Side-chain swaps in an antibody Fv against a bacterial antitoxin protein

The target was the bacterial antitoxin Xre/MbcA/ParS-like toxin-binding domain-containing protein.

Target sequence (residues unprefixed): MSKINRCGWSKHYARITARAEEVFEDEQVAKNWLKRPNQALGGETPLGLLDTETGAEQVNQVLTRIEYGVYS

Starting Fv (heavy chain H: and light chain L:, each numbered sequentially): VH: EVQLVESGGGLVKPGGSLRLSCAASGFTDSGGDSHWVRQAPGKGLEWVSSIQPLIGAIYYADSVKGRFTISRDNSGNSLFLQMNSLRVEDTAVYYCARDEPIDSPGGPPEYKMNWGQGTLVTVSS VL: QSVLTQTPSASGTPGQRVTISCSGSRSLIGRSNVYWFQQFPGAAPQLLIYRDNKRPSGVPARFSGSKSDTSASLAISGLRSEDEAHYYCAAWDRSLKALVFGGGTKVTVL

All structures and effects on binding are a prediction model's presumably reasonable guesses, and none was measured.

The first trial was L:W92→F in CDR-L3, where tryptophan lay against Y71 and hydrogen-bonded to its backbone. The modelled complex appeared about as stable as that of the starting design, which remained the template, the best design so far. The variant could not be placed reliably, so its contacts were unknown.

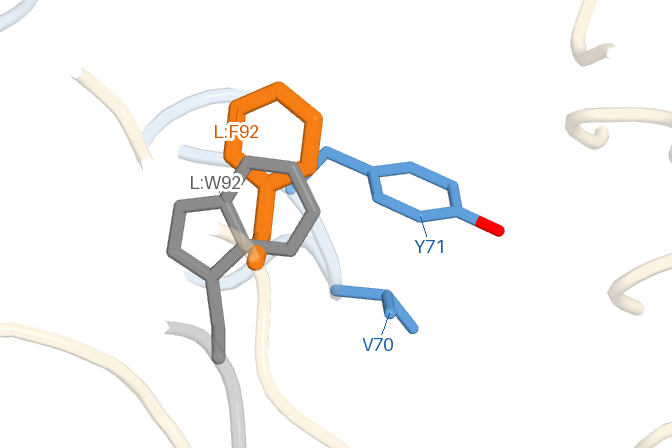
L:W92→F near target V70 and Y71, with the old side chain gray, the new one orange and target residues blue. Dashes in these pictures mark polar contacts in a single prediction; the text follows the consensus of the predictions, so the two can differ.

L:R51→W + L:W92→L changed the same tryptophan and a CDR-L2 arginine resting on Y68. The variant was predicted to bind less strongly than the template. Its placement was also uncertain, leaving no contacts to explain the loss.

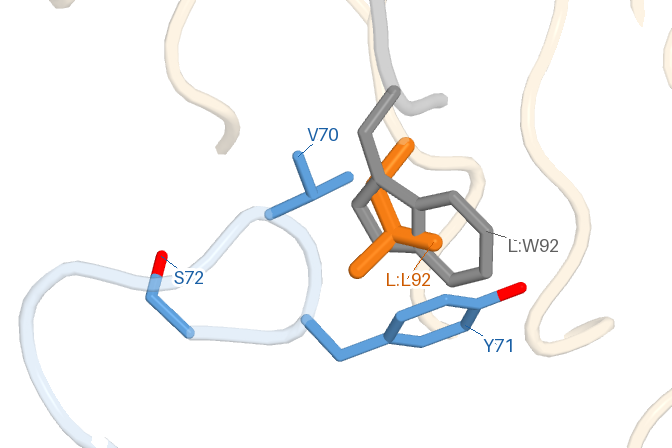
L:W92→L near target V70, Y71 and S72.

The binder was next altered by H:Q52→F + H:P101→I. The CDR-H2 glutamine lay against Y71, while the CDR-H3 proline only grazed R65. The predicted grip tightened greatly, and this became the template. H:F52 kept the Y71 contact, and H:I101 settled against R65 and Y68. Nearby, H:H35 traded Y71 for V70, H:I55 reached Y71, and L:R31 formed a salt bridge with E25. Burying more nonpolar surface probably helped, though neither swap was tested alone.

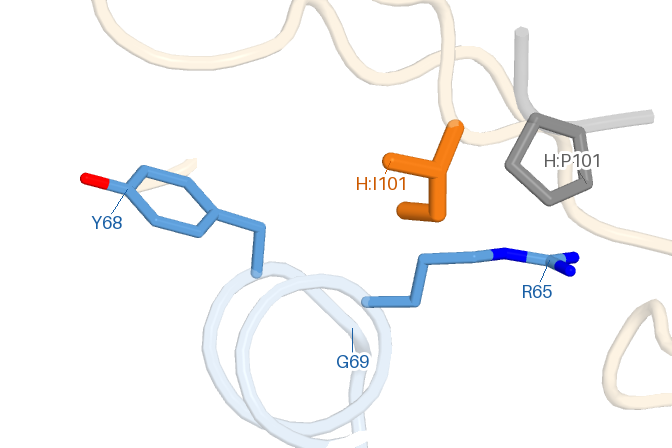
H:P101→I near target R65, Y68 and G69.

Consider H:D103→L in CDR-H3. This aspartate had paired with R65 at the start but had no stable contact in the current template. The swap helped predicted binding and was carried forward. Leucine met Q61 and T64, suggesting that a nonpolar group against the target served better than an unpaired charge.

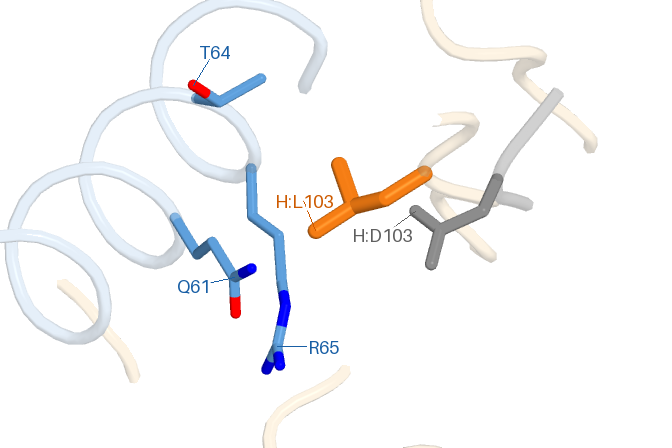
H:D103→L near target Q61, T64 and R65.

The next entry was H:G31→Y + H:S104→Y + L:W92→F. Neither the CDR-H1 glycine nor the CDR-H3 serine had a lasting contact, while the tryptophan touched V70 and Y71. The computed verdict was an improved binder, and all three swaps entered the template. H:Y31 covered Q39 and A40 and hydrogen-bonded to the Q39 backbone. H:Y104 found no steady partner, L:F92 touched Y71, and L:N33 gained a backbone bond with S72. The newly covered loop around Q39 was a plausible source of the gain, but the trial did not isolate it.

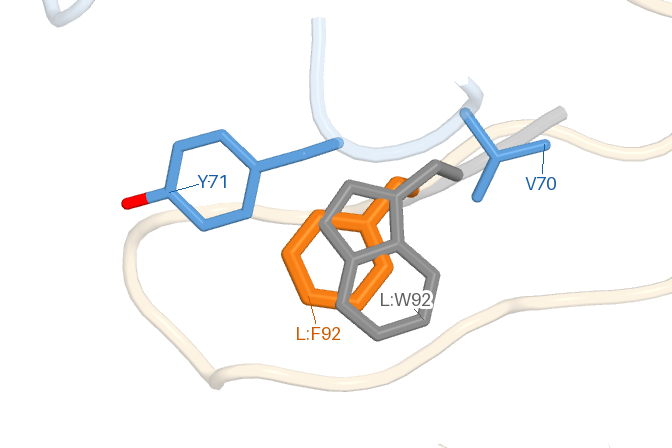
L:W92→F near target V70 and Y71.

H:Y111→H replaced a CDR-H3 tyrosine lying on G69. Affinity was expected to stay roughly put, so the template was kept. Histidine retained G69 and hydrogen-bonded to the Y68 backbone, but L:R51 and L:R94 lost bonds to the target backbone. These changes may have cancelled out.

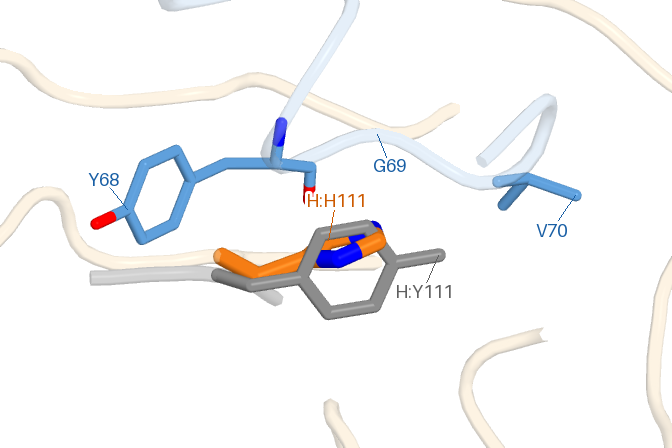
H:Y111→H near target Y68, G69 and V70.

H:Y31→M exchanged the tyrosine that covered Q39 and A40 and bonded to the Q39 backbone. The modelled complex appeared about as stable as the template's, and the swap was not adopted. Methionine covered both residues without the hydrogen bond, suggesting that filling this space mattered more than the bond.

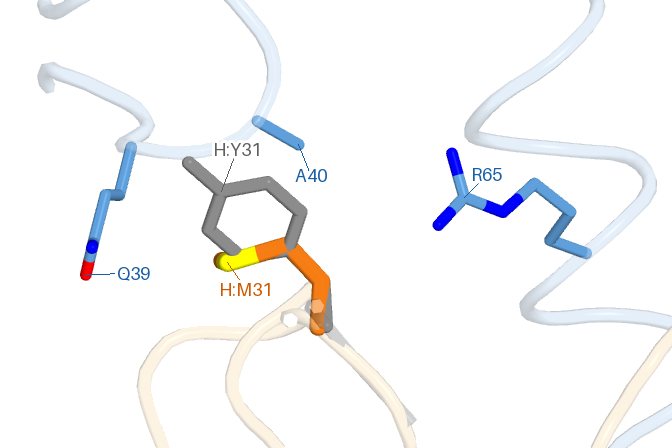
H:Y31→M near target Q39, A40 and R65.

Next came H:L54→Y + L:F92→K + L:R94→W. The CDR-H2 leucine sat against helical V62, R65 and I66, its backbone bonded to W33 and N38. Both CDR-L3 residues touched Y71, and the arginine also paired with E25. The variant was predicted to bind less strongly. H:Y54 kept its contacts and added A40, and L:K92 bonded to the Y71 backbone, but L:W94 only brushed E25 and S72. L:R31 also let go of E25, so lost charge pairing was a likely cause.

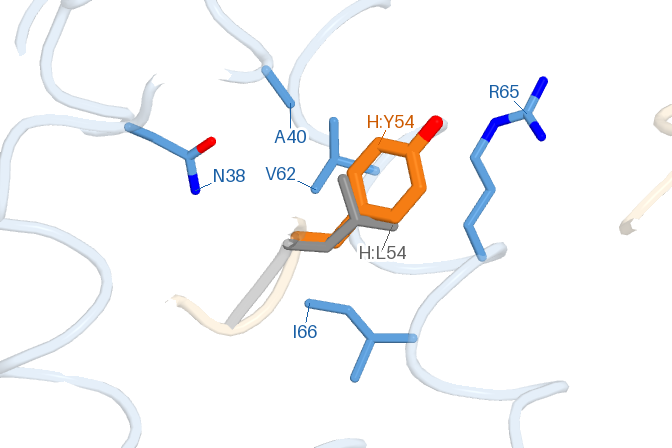
H:L54→Y near target N38, A40, V62, R65 and I66.

The template was then altered by H:P53→R + H:Y59→F + L:R94→H. In CDR-H2, the proline had no regular partner and the tyrosine skimmed Y71, while L:R94 held E25 and Y71. The predicted grip loosened greatly. H:R53 grazed Q39, H:F59 leaned on Y71, and L:H94 kept Y71 but lost the salt bridge. Histidine, shorter and mostly neutral, probably stood in poorly for arginine, though removing the proline may also have unsettled CDR-H2.

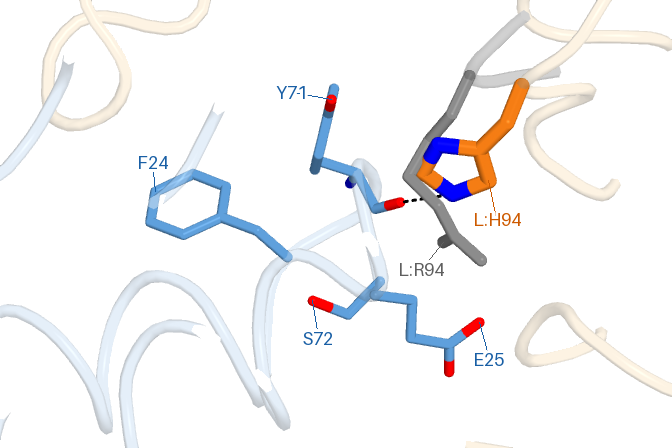
L:R94→H near target F24, E25, Y71 and S72.

Take H:Y59→H + L:Y35→R + L:L99→S. H:Y59 and L:L99 lightly touched Y71 and V70, respectively, while L:Y35 in CDR-L1 lay on V70 and bonded to the G69 backbone. Together the swaps hurt predicted binding. L:R35 kept those contacts and added a bond to the Y68 backbone, and the other two stayed marginal. However, H:Y111 slipped off G69, and L:R94 no longer lay against Y71. More polar side chains may have suited this largely nonpolar stretch poorly.

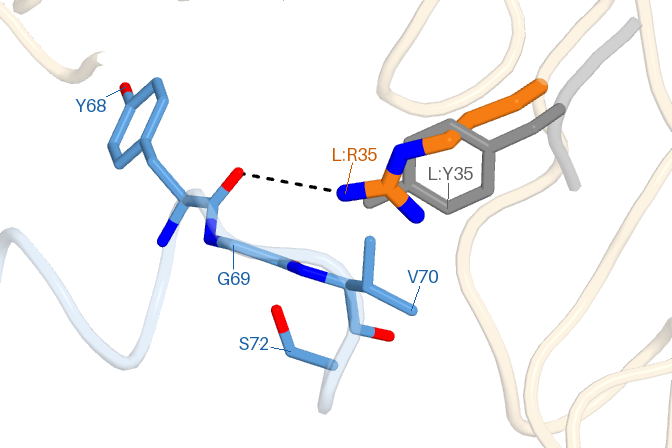
L:Y35→R near target Y68, G69, V70 and S72.

The entry L:R94→G removed the side chain that paired with E25 and lay against Y71. The computed verdict was a greatly impaired binder. Glycine made no lasting contact, and the L:R31 salt bridge, the L:N33 backbone bond with S72 and the H:F52 contact with V70 also disappeared. This single swap isolated the arginine's importance, which probably came from both its own contacts and its support of others.

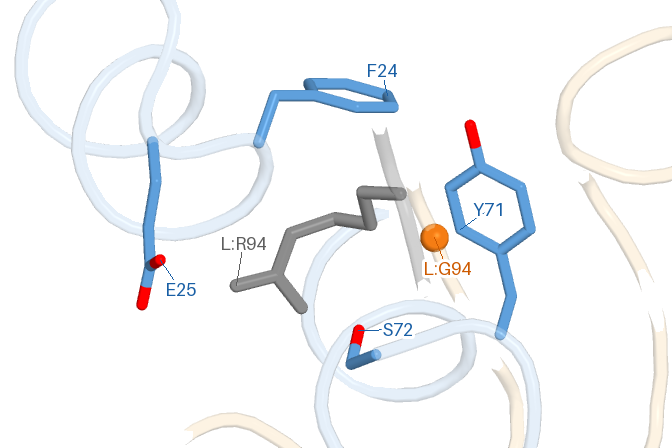
L:R94→G near target F24, E25, Y71 and S72.

H:D29→E + L:Y35→F + L:R51→T changed a CDR-H1 aspartate paired with R65, the tyrosine at G69 and V70, and an arginine touching Y68 and the E67 backbone. Affinity was expected to hold about level, and the template stayed. H:E29 kept the salt bridge and L:F35 kept V70, while L:T51 scarcely reached Y68. New bonds from L:N33 to the E67 and G69 backbones may have replaced those lost.

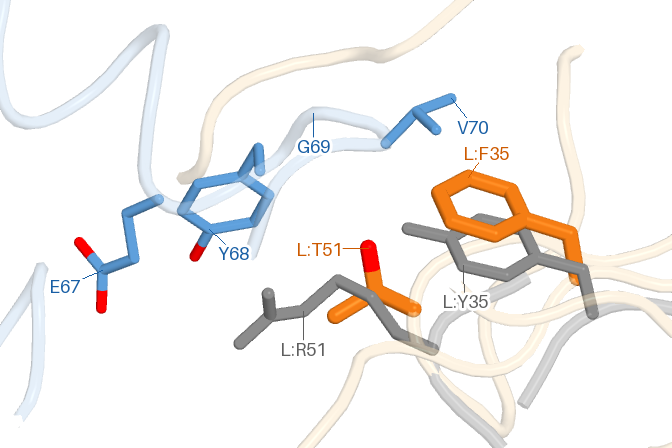
L:Y35→F + L:R51→T near target E67, Y68, G69 and V70.

In H:F52→W + L:R31→H + L:Y35→N, the old phenylalanine lay across V70 and Y71, the CDR-L1 arginine paired with E25, and the tyrosine met G69 and V70. The modelled complex appeared far less stable than the template's. Each new residue made only glancing contact. Tryptophan may have been too bulky to sit as phenylalanine did, although its share of the loss was not separable.

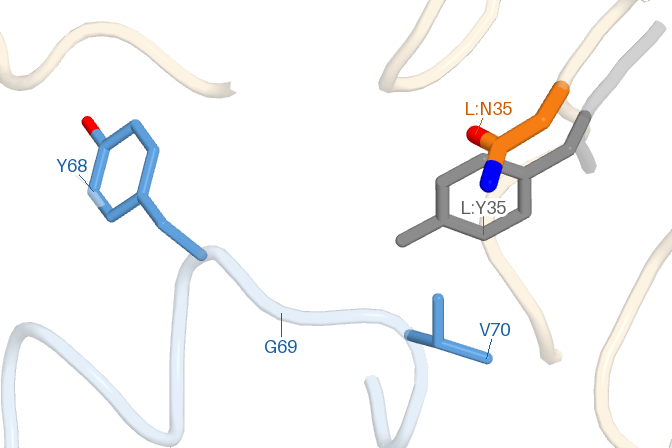
L:Y35→N near target Y68, G69 and V70.

L:N33→H + L:F92→W replaced a CDR-L1 asparagine bonded to S72 and the phenylalanine on Y71. The variant was predicted to bind about as strongly as the template, which was retained. L:H33 nearly lost S72, while L:W92 touched both V70 and Y71, perhaps in compensation. As in the first trial, either aromatic ring seemed acceptable at L:92.

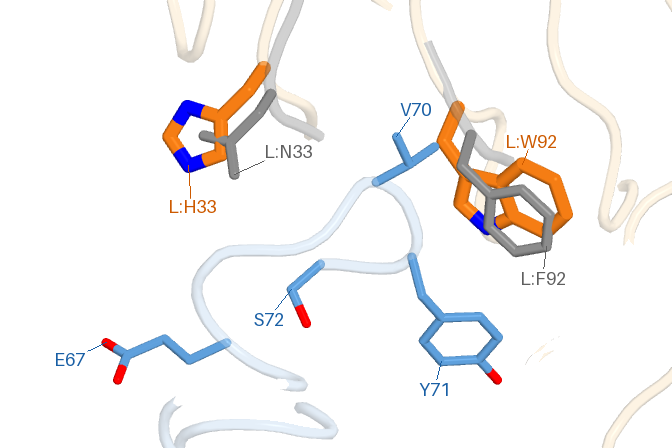
L:N33→H + L:F92→W near target E67, V70, Y71 and S72.

Another trial altered the binder by H:I55→T + L:R94→F + L:L99→F. The CDR-H2 isoleucine nestled among F24, I66 and Y71, the arginine held E25 and Y71, and the leucine grazed V70. The predicted grip loosened greatly, and the binder shifted on the target. Both phenylalanines reached V70, but H:T55 only skimmed Q39 and Y71, and H:L54 lost its bond to W33. Giving up a hydrophobic anchor and the L:R94 salt bridge probably outweighed the new contacts.

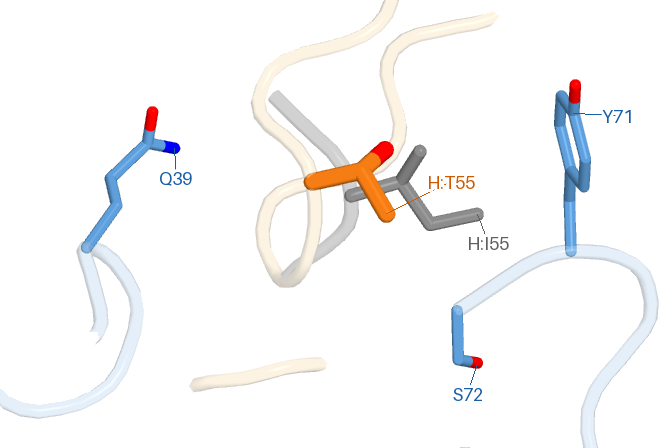
H:I55→T near target Q39, Y71 and S72, with the old binder laid onto the new pose.

Now consider H:Y31→N + H:F52→P + H:I55→L. The tyrosine covered Q39 and A40, the phenylalanine V70 and Y71, and the isoleucine F24, I66 and Y71. The combination hurt predicted binding severely. No dependable arrangement of the complex emerged, so contacts could not explain why. Proline might have distorted CDR-H2 besides removing an aromatic ring.

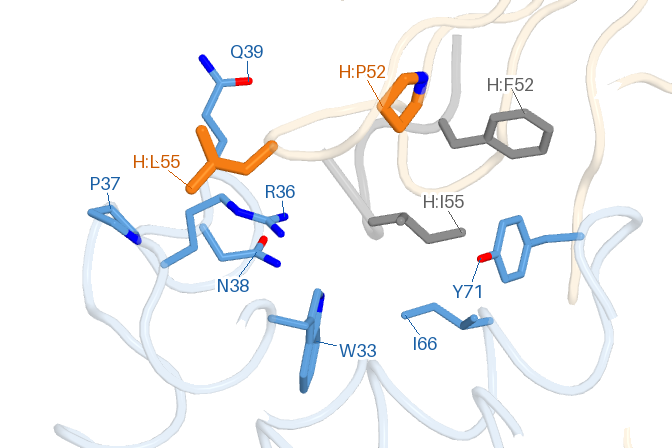
H:F52→P + H:I55→L near target W33, R36, I66 and Y71, with the variant laid onto the earlier design's pose.

The entry L:R31→Q + L:Y35→V replaced the CDR-L1 arginine paired with E25 and the tyrosine at G69 and V70. The computed verdict was a roughly equivalent binder, leaving the template unchanged. Glutamine hardly reached E25 and valine had no stable contact, suggesting that the old contacts were dispensable. Unlike L:R94, this partner of E25 could apparently be spared.

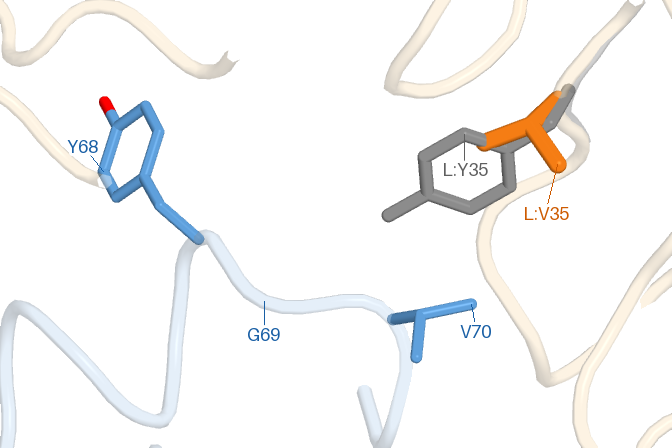
L:Y35→V near target Y68, G69 and V70.

H:F52→L + L:R31→S changed the ring spanning V70 and Y71 and that same E25 partner. With these swaps, affinity was expected to decrease. Leucine kept Y71 but lost V70, and serine found no steady partner. Since losing L:R31 had just been tolerated, the smaller side chain at H:52 was the likelier cause.

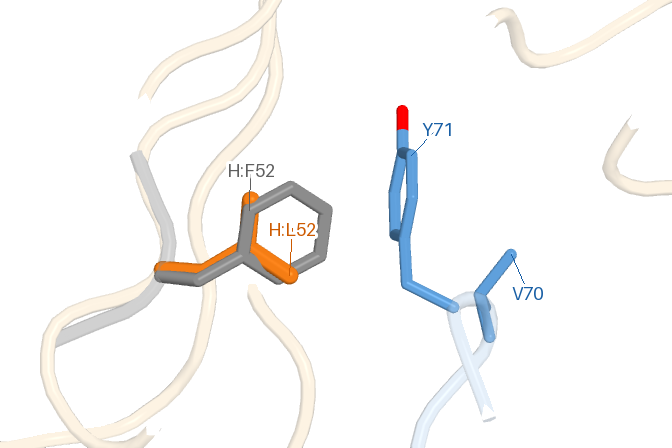
H:F52→L near target V70 and Y71.

The best design overall came from the fifth trial and carried H:G31→Y + H:Q52→F + H:P101→I + H:D103→L + H:S104→Y + L:W92→F. It was predicted to bind far better than the start, with a confidently modelled interface.

Final sequence: VH: EVQLVESGGGLVKPGGSLRLSCAASGFTDSYGDSHWVRQAPGKGLEWVSSIFPLIGAIYYADSVKGRFTISRDNSGNSLFLQMNSLRVEDTAVYYCARDEIILYPGGPPEYKMNWGQGTLVTVSS VL: QSVLTQTPSASGTPGQRVTISCSGSRSLIGRSNVYWFQQFPGAAPQLLIYRDNKRPSGVPARFSGSKSDTSASLAISGLRSEDEAHYYCAAFDRSLKALVFGGGTKVTVL

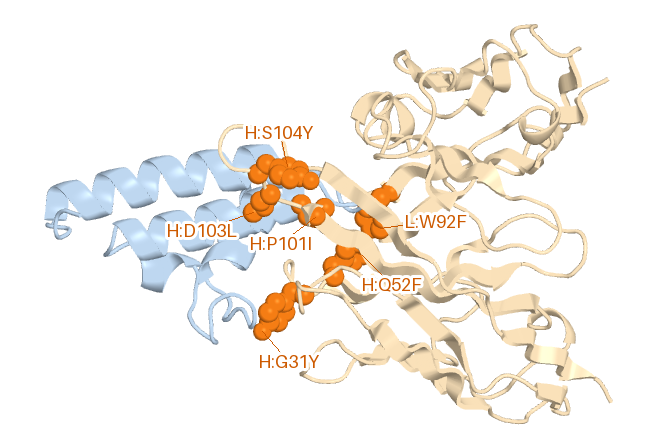
The whole final complex, with the target pale blue, the binder pale orange and side chains that differ from the start as orange spheres.

Against this target, the predictions favored nonpolar side chains along the last helix and the tail after it: H:L54 on V62, R65 and I66, H:I55 among F24, I66 and Y71, H:I101 on R65 and Y68, and H:L103 beside R65. They favored phenylalanine at H:52 across V70 and Y71, phenylalanine or tryptophan at L:92, and tyrosine or methionine at H:31 over Q39 and A40. The clearest charge preference was for arginine at L:94, facing E25, while either acidic residue at H:29 paired with R65.

The predictions tolerated some swaps at L:31, L:33, L:35, L:51 and H:111, and an extra hydrogen bond was no guarantee of a gain. They disfavored every variant that replaced L:R94, H:F52 or H:I55, although only the arginine was replaced on its own.